# An antibody Fv against a VRR-NUC domain-containing protein

Target sequence: MRESEIERRLAVSVKKMGGMAVKFTSPGLDGVPDRIVLLPGRKIAFVELKAPGKKPRPLQVKRMRQLKSLGFPVYVVDGVEQIGGVLDEICAT

Starting Fv: VH: QVQLVQSGAEVKKPGSSVKVSCKASGYTFTDYLISWVRQAPGQGLEYLGYIYDGGVYTNYNDKFKGRVTITADKSTSTAYMELSSLRSEDTAVYYCARGSWFSGSSAFAVWGQGTMVTVSS VL: DVVMTQSPLSLPVTLGQPASISCRSSQSLDEFTLKSQLYWFQQRPGQSPRRLIYKVSNLASGVPDRFSGSGSGTDFTLKISRVEAEDVGVYYCMQARTSLPTFGQGTKLEIK

Computed backbone of the complex, before any changes:
């Protein structure tokens, strides 16, 4: 399973819930998560996508901890089987 | 009742392949992962990989370096694990287990009876 | 890979006494992931693994309430309040934080 397959499944699943999974870029801030997930009801989370078994780089971990300290949910997703549970958690916030 | 029934024990020569079947019943086959786990004699449990959505998604433990192939037949609700280029250290009991797409409450709740694979000259 | 380390690896226990098994992960199971993806299994001699605890602390159907699970982050515990003869076997923790679940080495529980 490749990272691109996980990304595609995330986008499809989020769209079915009436949301958007958008690429996150920040020219002035390096190491930000790959995606922002937006769901109805002001639900938002940051998602870092990885190929199965791969982990974030140290700078990415630093950025994810910064975002989490602000109160945003942050996830690392490395398998399609995780997507449903992640979306359920985001909706419950 | 949810059941996973595996094929019978096998004795194989080094360098050959083995294909173990896992027939599922009592649920909608495509709604759950089927995972494969093995246990060498006197050893712990080792995860091999999974298949999901009737074959659309697979994932493998890189330790096996492409020697493991997991497939499924939706029409018979059966998953298969094939291990190629067999070595004596592949002698183990091979288990299938049902995973969960959305719920931890059903994850790994049901295991097959195990299939002994013996690799010897 | 997330490495799961169990302690002790061998656990002789007197009937009726409590038992405690520790499981430690090399990475937090709560940071940047689905929470509570920690499982406990029992394997009696000659049998398939049986799930005892799912998501840290939830008792599986048909498991006696003398079993309990607790923990968070990197440290998890399985407890048996009063060991019975039927509890003999090997106990495994498993993480499913990642798409590659991994098991602890196992803890062999014996009646001394």
């Amino acid at each position: 399973m490749r990272e691109s397959e996980i990304e595609r499944r995330l986008a499809v699943s989020v769209k079915k819930m009436g949301g958007m999974a958008v690429k996150f870029t920040s020219p002035g801030l390096d190491g930000v998560p790959d995606r922002i997930v937006l769901l109805p009801g002001r639900k938002i989370a940051f998602v870092e996508l990885k190929a199965p078994g791969k982990k974030p780089r140290p700078l990415q971990v630093k950025r994810m901890r910064q975002l989490k300290s602000l109160g945003f949910p942050v996830y690392v997703v490395d398998g399609v089987e995780q997507i449903g549970g992640v979306l359920d958690e985001i909706c419950a916030t | 009742q949810v059941q996973l029934v595996q094929s019978g024990a096998e004795v194989k020569k080094p360098g050959s392949s083995v294909k173990v079947s896992c027939k599922a019943s009592g649920y909608t086959f495509t709604d759950y992962l089927i995972s494969w786990v093995r246990q060498a004699p006197g050893q712990g449990l080792e995860y091999l990989g999974y298949i999901y959505d009737g074959g659309v998604y697979t994932n493998y433990n890189d330790k096996f370096k492409g020697r493991v192939t997991i497939t499924a037949d939706k029409s018979t609700s059966t998953a298969y694990m094939e291990l190629s280029s067999l070595r004596s250290e592949d002698t183990a009991v091979y288990y299938c287990a049902r995973g969960s797409w959305f719920s931890g409450s059903s994850a790994f709740a049901v295991w097959g009876q195990g299939t002994m694979v013996t690799v010897s000259s | 890979d997330v490495v799961m380390t169990q302690s002790p690896l061998s656990l002789p226990v007197t009937l009726g006494q409590p038992a405690s098994i520790s499981c430690r992960s090399s990475q937090s199971l709560d940071e940047f992931t689905l929470k509570s993806q920690l499982y406990w299994f029992q394997q009696r001699p000659g049998q398939s693994p049986r799930r005892l605890i799912y998501k840290v602390s939830n008792l599986a159907s048909g498991v006696p309430d003398r079993f309990s699970g607790s923990g968070s982050g990197t440290d998890f515990t399985l407890k048996i309040s009063r060991v019975e003869a039927e509890d003999v076997g090997v106990y495994y923790c498993m993480q499913a934080r990642t798409s590659l679940p991994t098991f602890g080495q196992g803890t062999k529980l014996e009646i001394k």

All structures and binding outcomes described here came from computation, not measurement. Numbering runs sequentially along each chain; binder residues are marked VH or VL, and unmarked residues belong to the target.

The site centred on a target strand (Val74 to Val76), the loop carrying Asp78 and the helix from Val80 to Glu89. In CDR-L1, VL Phe32 lay against the strand and a neighbouring helix, and VL Leu34 covered Gly85 and Val86. VL Ser99 hydrogen-bonded to Asp78, while the VH loops gathered around Val80 and Glu81.

## The Val80 helix and the Asp78 loop

Step 1 changed VH Val56 to Arg and VH Phe102 to Gly, and the complex was predicted to form more readily. VH Val56 had made no lasting contact, whereas the arginine sat near the like-charged Arg8. The glycine gave up packing on Gly84 and only grazed Gly85, while VL Ser99 gained a hydrogen bond to Asp78. The contacts of the replaced residues did not explain the gain. This design became the reference, the best so far and the basis for further replacements.

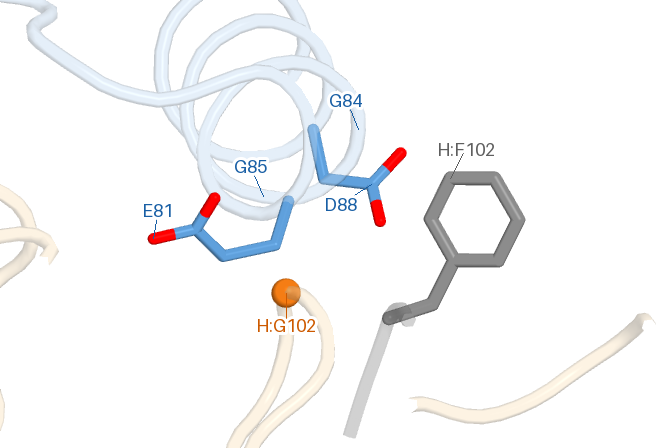
VH Phe102 to Gly, with the old side chain gray, the new residue orange and target residues, including Gly84 and Gly85, blue. Each close-up shows one of several predicted models, with close polar atoms joined by dashes; the description keeps to bonds found in a majority of the models.

In step 2, VH Arg56 to His with VL Leu34 to Phe kept predicted binding about steady. The histidine made no lasting contact, and the phenylalanine covered Gln82, Gly85, Val86 and Glu89 as leucine had. Elsewhere, hydrogen bonds to Arg9 and Glu89 disappeared and one to Glu81 formed, so gains and losses may have cancelled. The reference stayed.

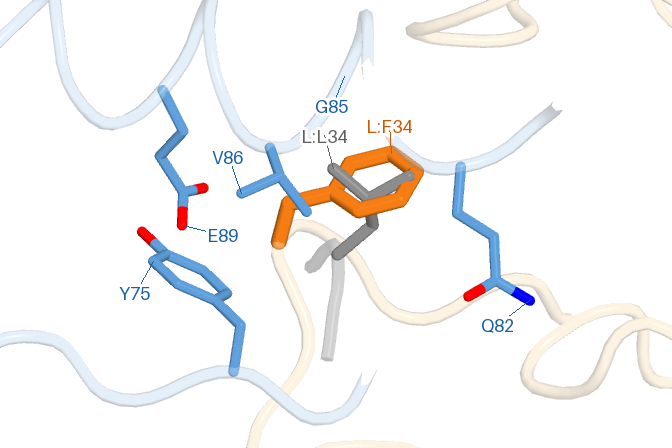
VL Leu34 to Phe beside Gln82, Gly85, Val86 and Glu89.

Per the model, step 3, VH Tyr50 to Asn with VL Ser99 to Asn, probably lowered affinity greatly. The tyrosine had rested on Met1 and hydrogen-bonded to Glu81, and the serine had bonded to Asp78 through both backbone and side chain. No reliable pose emerged, so the value of these hydroxyl groups facing acidic residues remained an inference.

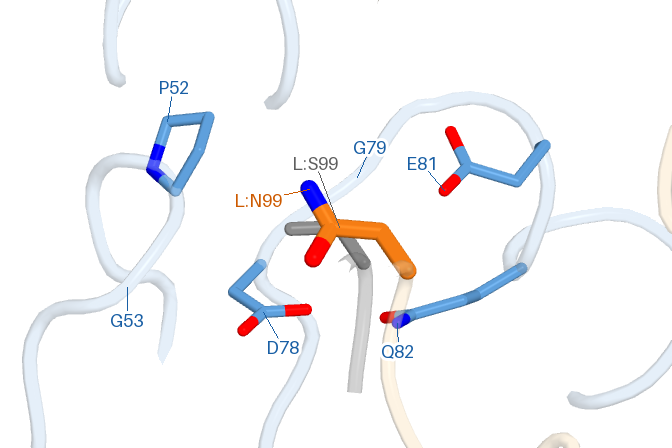
VL Ser99 to Asn near Asp78, Gly79 and Glu81.

Step 4 changed VL Leu34 to Ile and VL Arg97 to Ile. What followed was stronger predicted binding, and both replacements entered the reference. VL Ile34 covered the same helical patch, VL Ile97 only brushed Gln82 as arginine had, and VH Tyr52 came off Val80. Isoleucine's branching may have fitted better over Gly85, which has no side chain, but the contacts did not settle this.

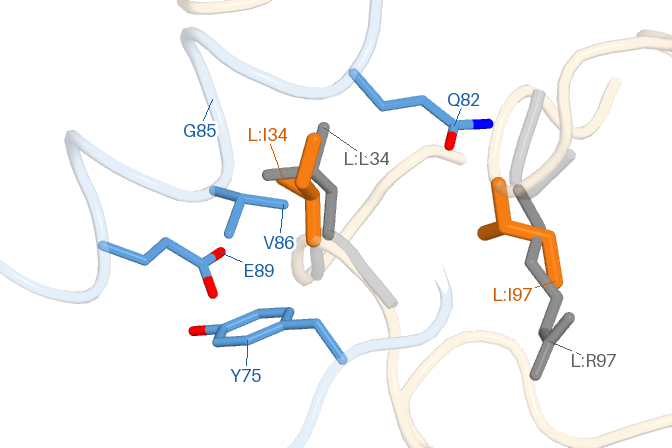
VL Leu34 to Ile and VL Arg97 to Ile, with Gln82, Gly85, Val86 and Glu89.

Taken together, VH Tyr52 to Leu and VH Gly102 to His in step 5 appeared neutral in the model and were not kept. The leucine could not reproduce tyrosine's hydrogen bond to Arg9, and the histidine merely skimmed Gly84 and Asp88. VH Trp101 traded packing on Glu81 for Arg9, perhaps compensating.

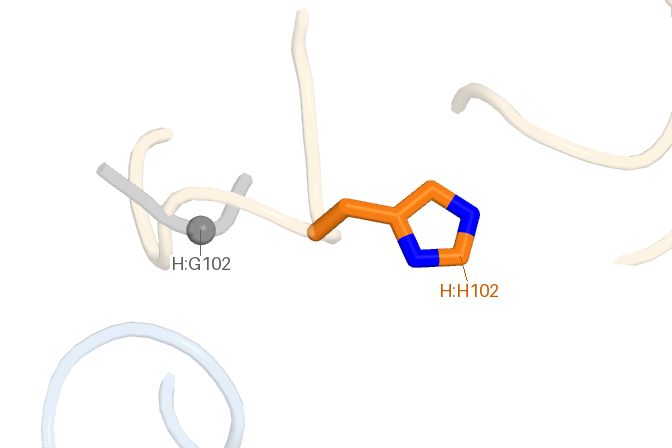
VH Gly102 to His, with the old binder laid onto the new pose and no target residue near enough to draw.

## CDR-L1 and the VH loops across the site

The step 6 sequence, containing VL Asp30 to Glu and VL Thr33 to Tyr, was predicted to bind more loosely. Both positions had been largely idle. Now the glutamate formed a salt bridge with Lys55, and the tyrosine bonded to the Lys54 backbone and lay against Pro56, Val76 and Asp78. These added contacts left the loss unexplained, although stripping water from polar groups can cost more than new bonds repay.

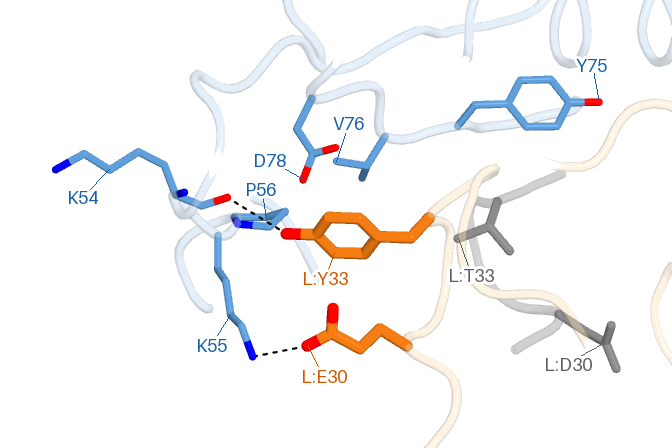
VL Asp30 to Glu and VL Thr33 to Tyr near Lys54, Lys55, Pro56 and Asp78.

With VH Tyr57 to Lys and VL Ile34 to Gln in step 7, the complex was expected to form far less readily. The tyrosine had bonded to Arg9 and covered Val80; the lysine instead paired with Glu5 while approaching the positive Arg8. The glutamine lost Gln82 and placed a polar amide over Gly85 and Val86. Either replacement could have sacrificed useful nonpolar packing.

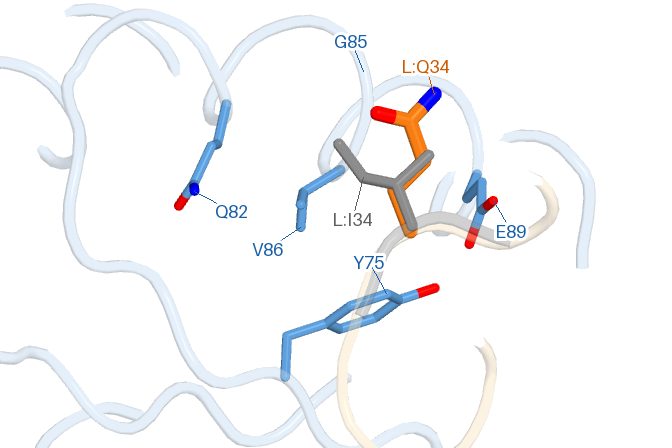
VL Ile34 to Gln beside Gln82, Gly85, Val86 and Glu89.

In step 8, VH Ser100 to Thr with VH Trp101 to Arg left computed binding roughly unchanged, and the reference stood. The threonine settled against Glu81, which serine had only grazed, while the arginine abandoned tryptophan's contacts with Val80 and Glu81. VH Tyr52 regained Val80, suggesting that neighbours could cover for the missing ring.

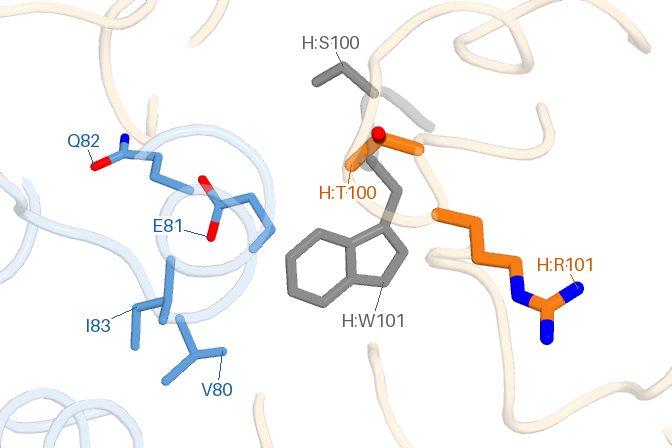
VH Ser100 to Thr and VH Trp101 to Arg near Val80 and Glu81.

According to the model, step 9, VH Asn59 to Tyr with VL Ile34 to Met, probably cut affinity sharply. The tyrosine kept Pro52 but lost Met1, the methionine retained isoleucine's partners, and VL Ser99 lost its packing against Asp78. Such modest shifts did not account for so large a drop.

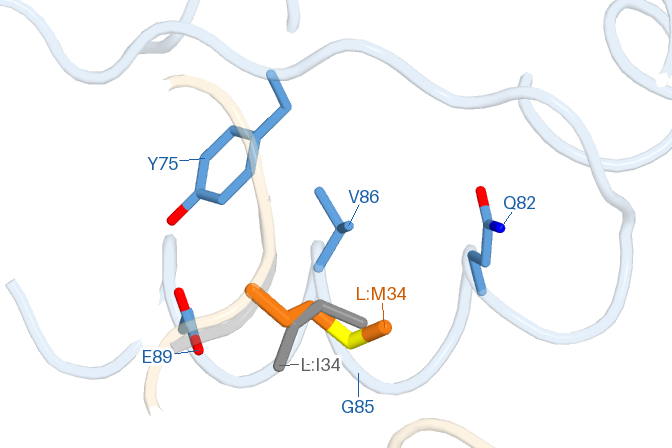
VL Ile34 to Met beside Gln82, Gly85, Val86 and Glu89.

Step 10 changed VH Asn59 to Pro and VL Ser99 to Lys. The predicted result was severe impairment. The old residues had engaged Met1, Pro52 and Asp78, and the new ones could not be placed with confidence. Proline may have distorted the backbone, or lysine, despite a charge complementary to Asp78, may have been too long for serine's place.

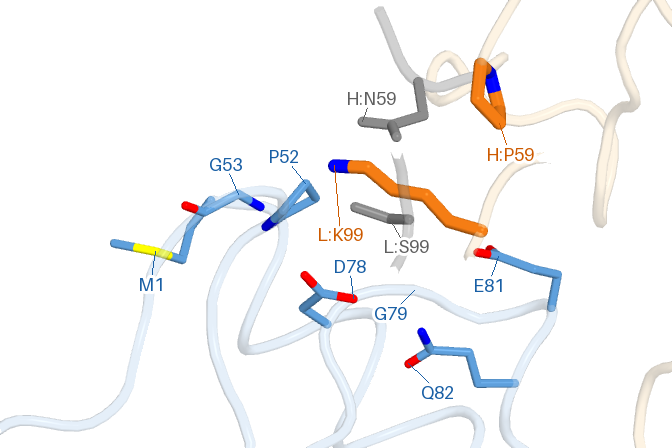
VH Asn59 to Pro and VL Ser99 to Lys, with Met1, Pro52 and Asp78.

## The VH loops around Glu81

As a pair, VH Leu33 to Glu and VH Trp101 to Met in step 11 appeared to disfavor modelled binding strongly. The glutamate lay against Glu81 as leucine had, plausibly setting two negative charges against each other. The methionine lost tryptophan's packing on Val80 and Glu81, making only glancing contacts.

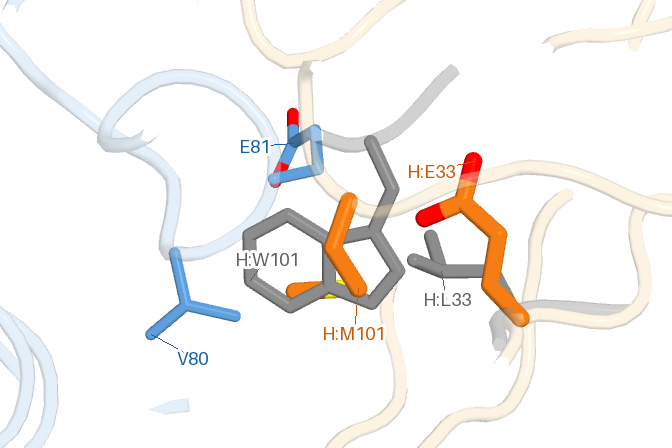
VH Leu33 to Glu and VH Trp101 to Met near Val80 and Glu81, with the old binder laid onto the new pose.

The step 12 sequence, containing VH Trp101 to Val and VL Ser36 to Ala, was predicted to bind more tightly and became the reference. The valine scarcely reached Glu81, and VL position 36 had no lasting contact before or after. However, VH Tyr52 exchanged its Arg9 hydrogen bond for packing on Val80 and Glu81, and VL Lys35 settled against Glu89. The benefit may therefore have been indirect, with smaller residues letting their neighbours seat better.

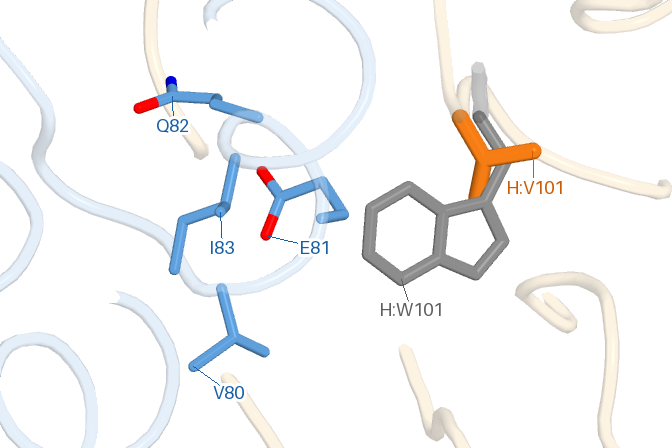
VH Trp101 to Val near Val80 and Glu81.

After VH Leu33 to Glu and VH Tyr52 to Lys in step 13, the complex was predicted to form much less readily. The glutamate largely withdrew from Glu81, and the lysine kept Val80 but lost Glu81 and approached Arg9. Each new charge faced one of its own sign, making repulsion a likely cause.

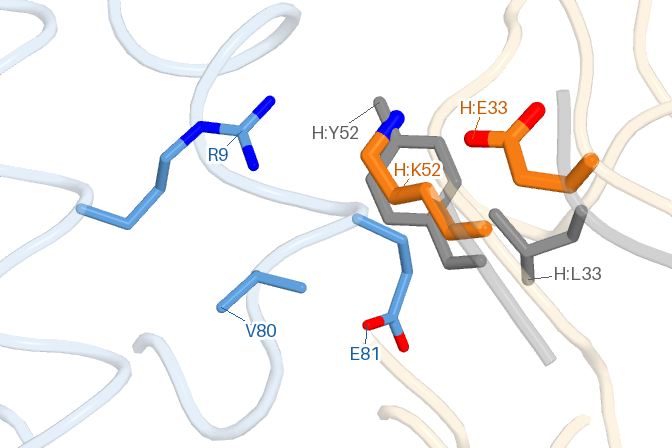
VH Leu33 to Glu and VH Tyr52 to Lys, with Arg9, Val80 and Glu81.

In step 14, VH Tyr52 to Gly with VH Gly102 to Tyr lowered predicted binding greatly. The new tyrosine reached Ser13 and hydrogen-bonded to Arg9 and Lys16, but the new glycine supplied none of the former packing on Val80 and Glu81. That missing ring, the added bulk in CDR-H3, or both could have been responsible.

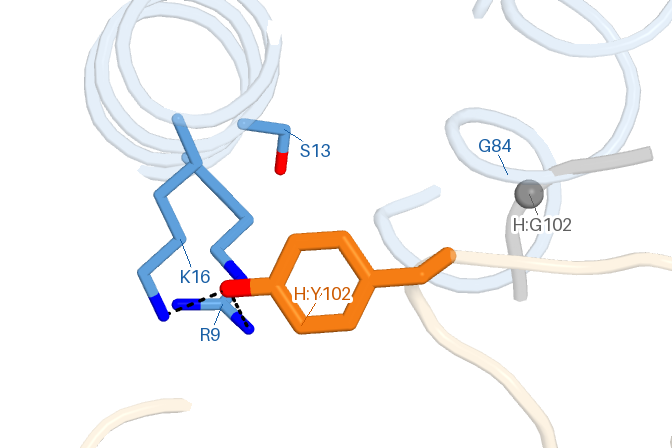
VH Gly102 to Tyr near Arg9, Ser13 and Lys16, with the old binder laid onto the new pose.

## The strand and the surrounding helices

Per the model, step 15, VH Gly102 to Ser with VL Phe32 to Leu, probably weakened affinity severely. The serine, like glycine, hardly met the target. The leucine preserved the backbone hydrogen bond with Val76 and packing on Met64 and Val74, but no longer rested against Arg65, Lys68, Tyr75 or Val76. This suggested a pocket suited to a broad aromatic ring.

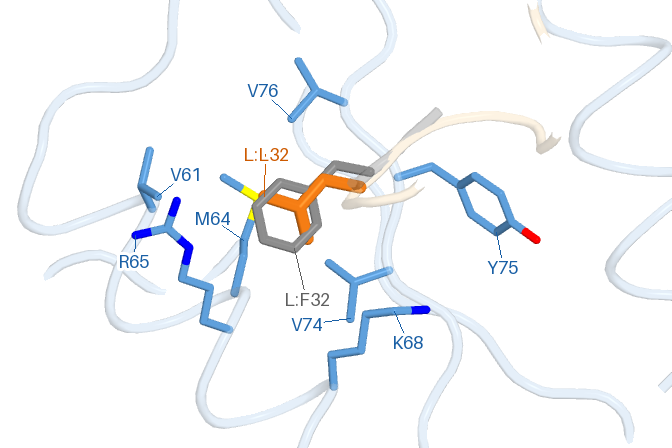
VL Phe32 to Leu among Met64, Arg65, Lys68, Val74, Tyr75 and Val76.

Step 16 changed VH Leu33 to Val and VH Tyr57 to Arg. A large loss of predicted binding followed. The shorter valine no longer reached Glu81. The arginine touched Met1 but gave up Val80 and put a positive charge beside Arg9, tyrosine's former hydrogen-bond partner. The salt bridge from VH Asp53 to Arg9 also vanished, perhaps compounding the damage.

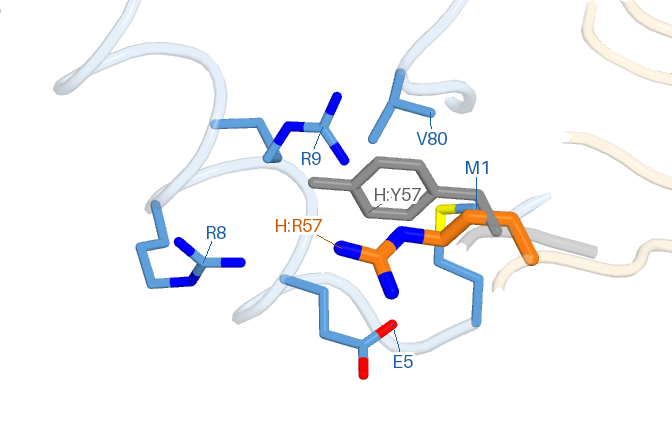
VH Tyr57 to Arg near Met1, Arg9 and Val80.

Together, VH Tyr52 to Leu and VH Gly102 to Phe in step 17 appeared strongly unfavorable in the model. The phenylalanine regained Gly84, but the leucine only brushed Val80, and Arg9 lost its bonds to VH Asp53 and VH Tyr57. The same leucine had been tolerated in step 5, so the difference may have lain in the phenylalanine, or in the packing role VH Tyr52 had since acquired.

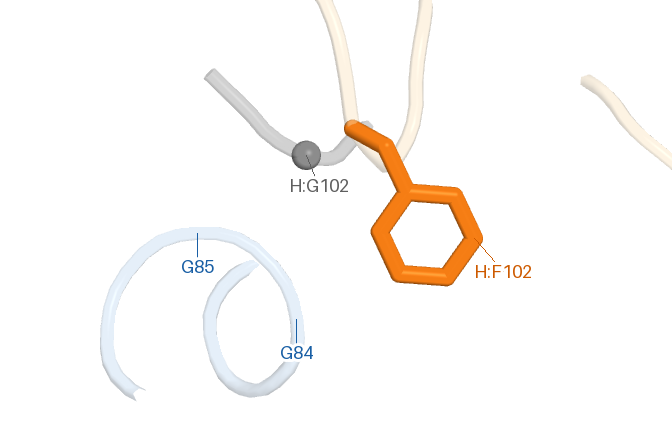
VH Gly102 to Phe beside Gly84 and Gly85.

The step 18 sequence, containing VH Val101 to Arg and VL Ile34 to Arg, was computed to bind more loosely. VH Arg101 found no steady partner, and VL Arg34 lost contact with Glu89 instead of forming a salt bridge. Since VH Arg101 had been tolerated in step 8, the charge over Gly85 and Val86 seemed the likelier cause, though neither replacement was tried alone.

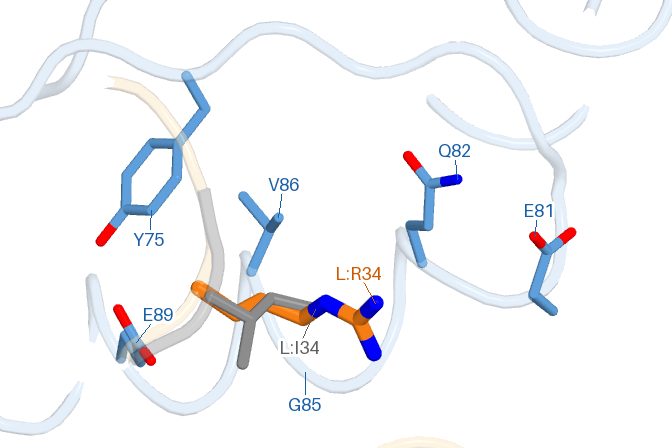
VL Ile34 to Arg beside Gln82, Gly85, Val86 and Glu89.

## What the target wanted from a binder

The best design was that of step 12, predicted to bind far better than the start. It carried VH Val56 to Arg, VH Trp101 to Val, VH Phe102 to Gly, VL Leu34 to Ile, VL Ser36 to Ala and VL Arg97 to Ile.

Final Fv: VH: QVQLVQSGAEVKKPGSSVKVSCKASGYTFTDYLISWVRQAPGQGLEYLGYIYDGGRYTNYNDKFKGRVTITADKSTSTAYMELSSLRSEDTAVYYCARGSVGSGSSAFAVWGQGTMVTVSS VL: DVVMTQSPLSLPVTLGQPASISCRSSQSLDEFTIKAQLYWFQQRPGQSPRRLIYKVSNLASGVPDRFSGSGSGTDFTLKISRVEAEDVGVYYCMQAITSLPTFGQGTKLEIK

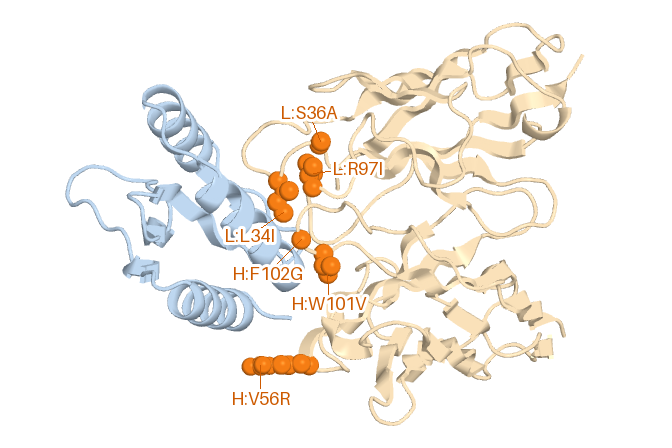
The whole final complex, with the target pale blue, the binder pale orange and side chains that differ from the start as orange spheres.

Because replacements came in pairs, preferences at single positions remained inferences. On VL, the predictions favored aromatic Phe32 against the target strand, nonpolar VL Ile34 over Gly85 and Val86, and small, hydrogen-bonding VL Ser99 at Asp78. Around Val80 and Glu81 they favored VH Leu33 and the rings of VH Tyr50, VH Tyr52 and VH Tyr57, with VH Asn59 beside Pro52 and small residues at VH positions 101 and 102.

They disfavored designs with an acid facing Glu81, positive charges replacing the tyrosines near Arg9, larger residues at VL position 99, or long, flexible side chains at VL position 34. Like charge was tolerated at VH Arg56, where no packing was sacrificed, and added contacts alone did not ensure better predicted binding.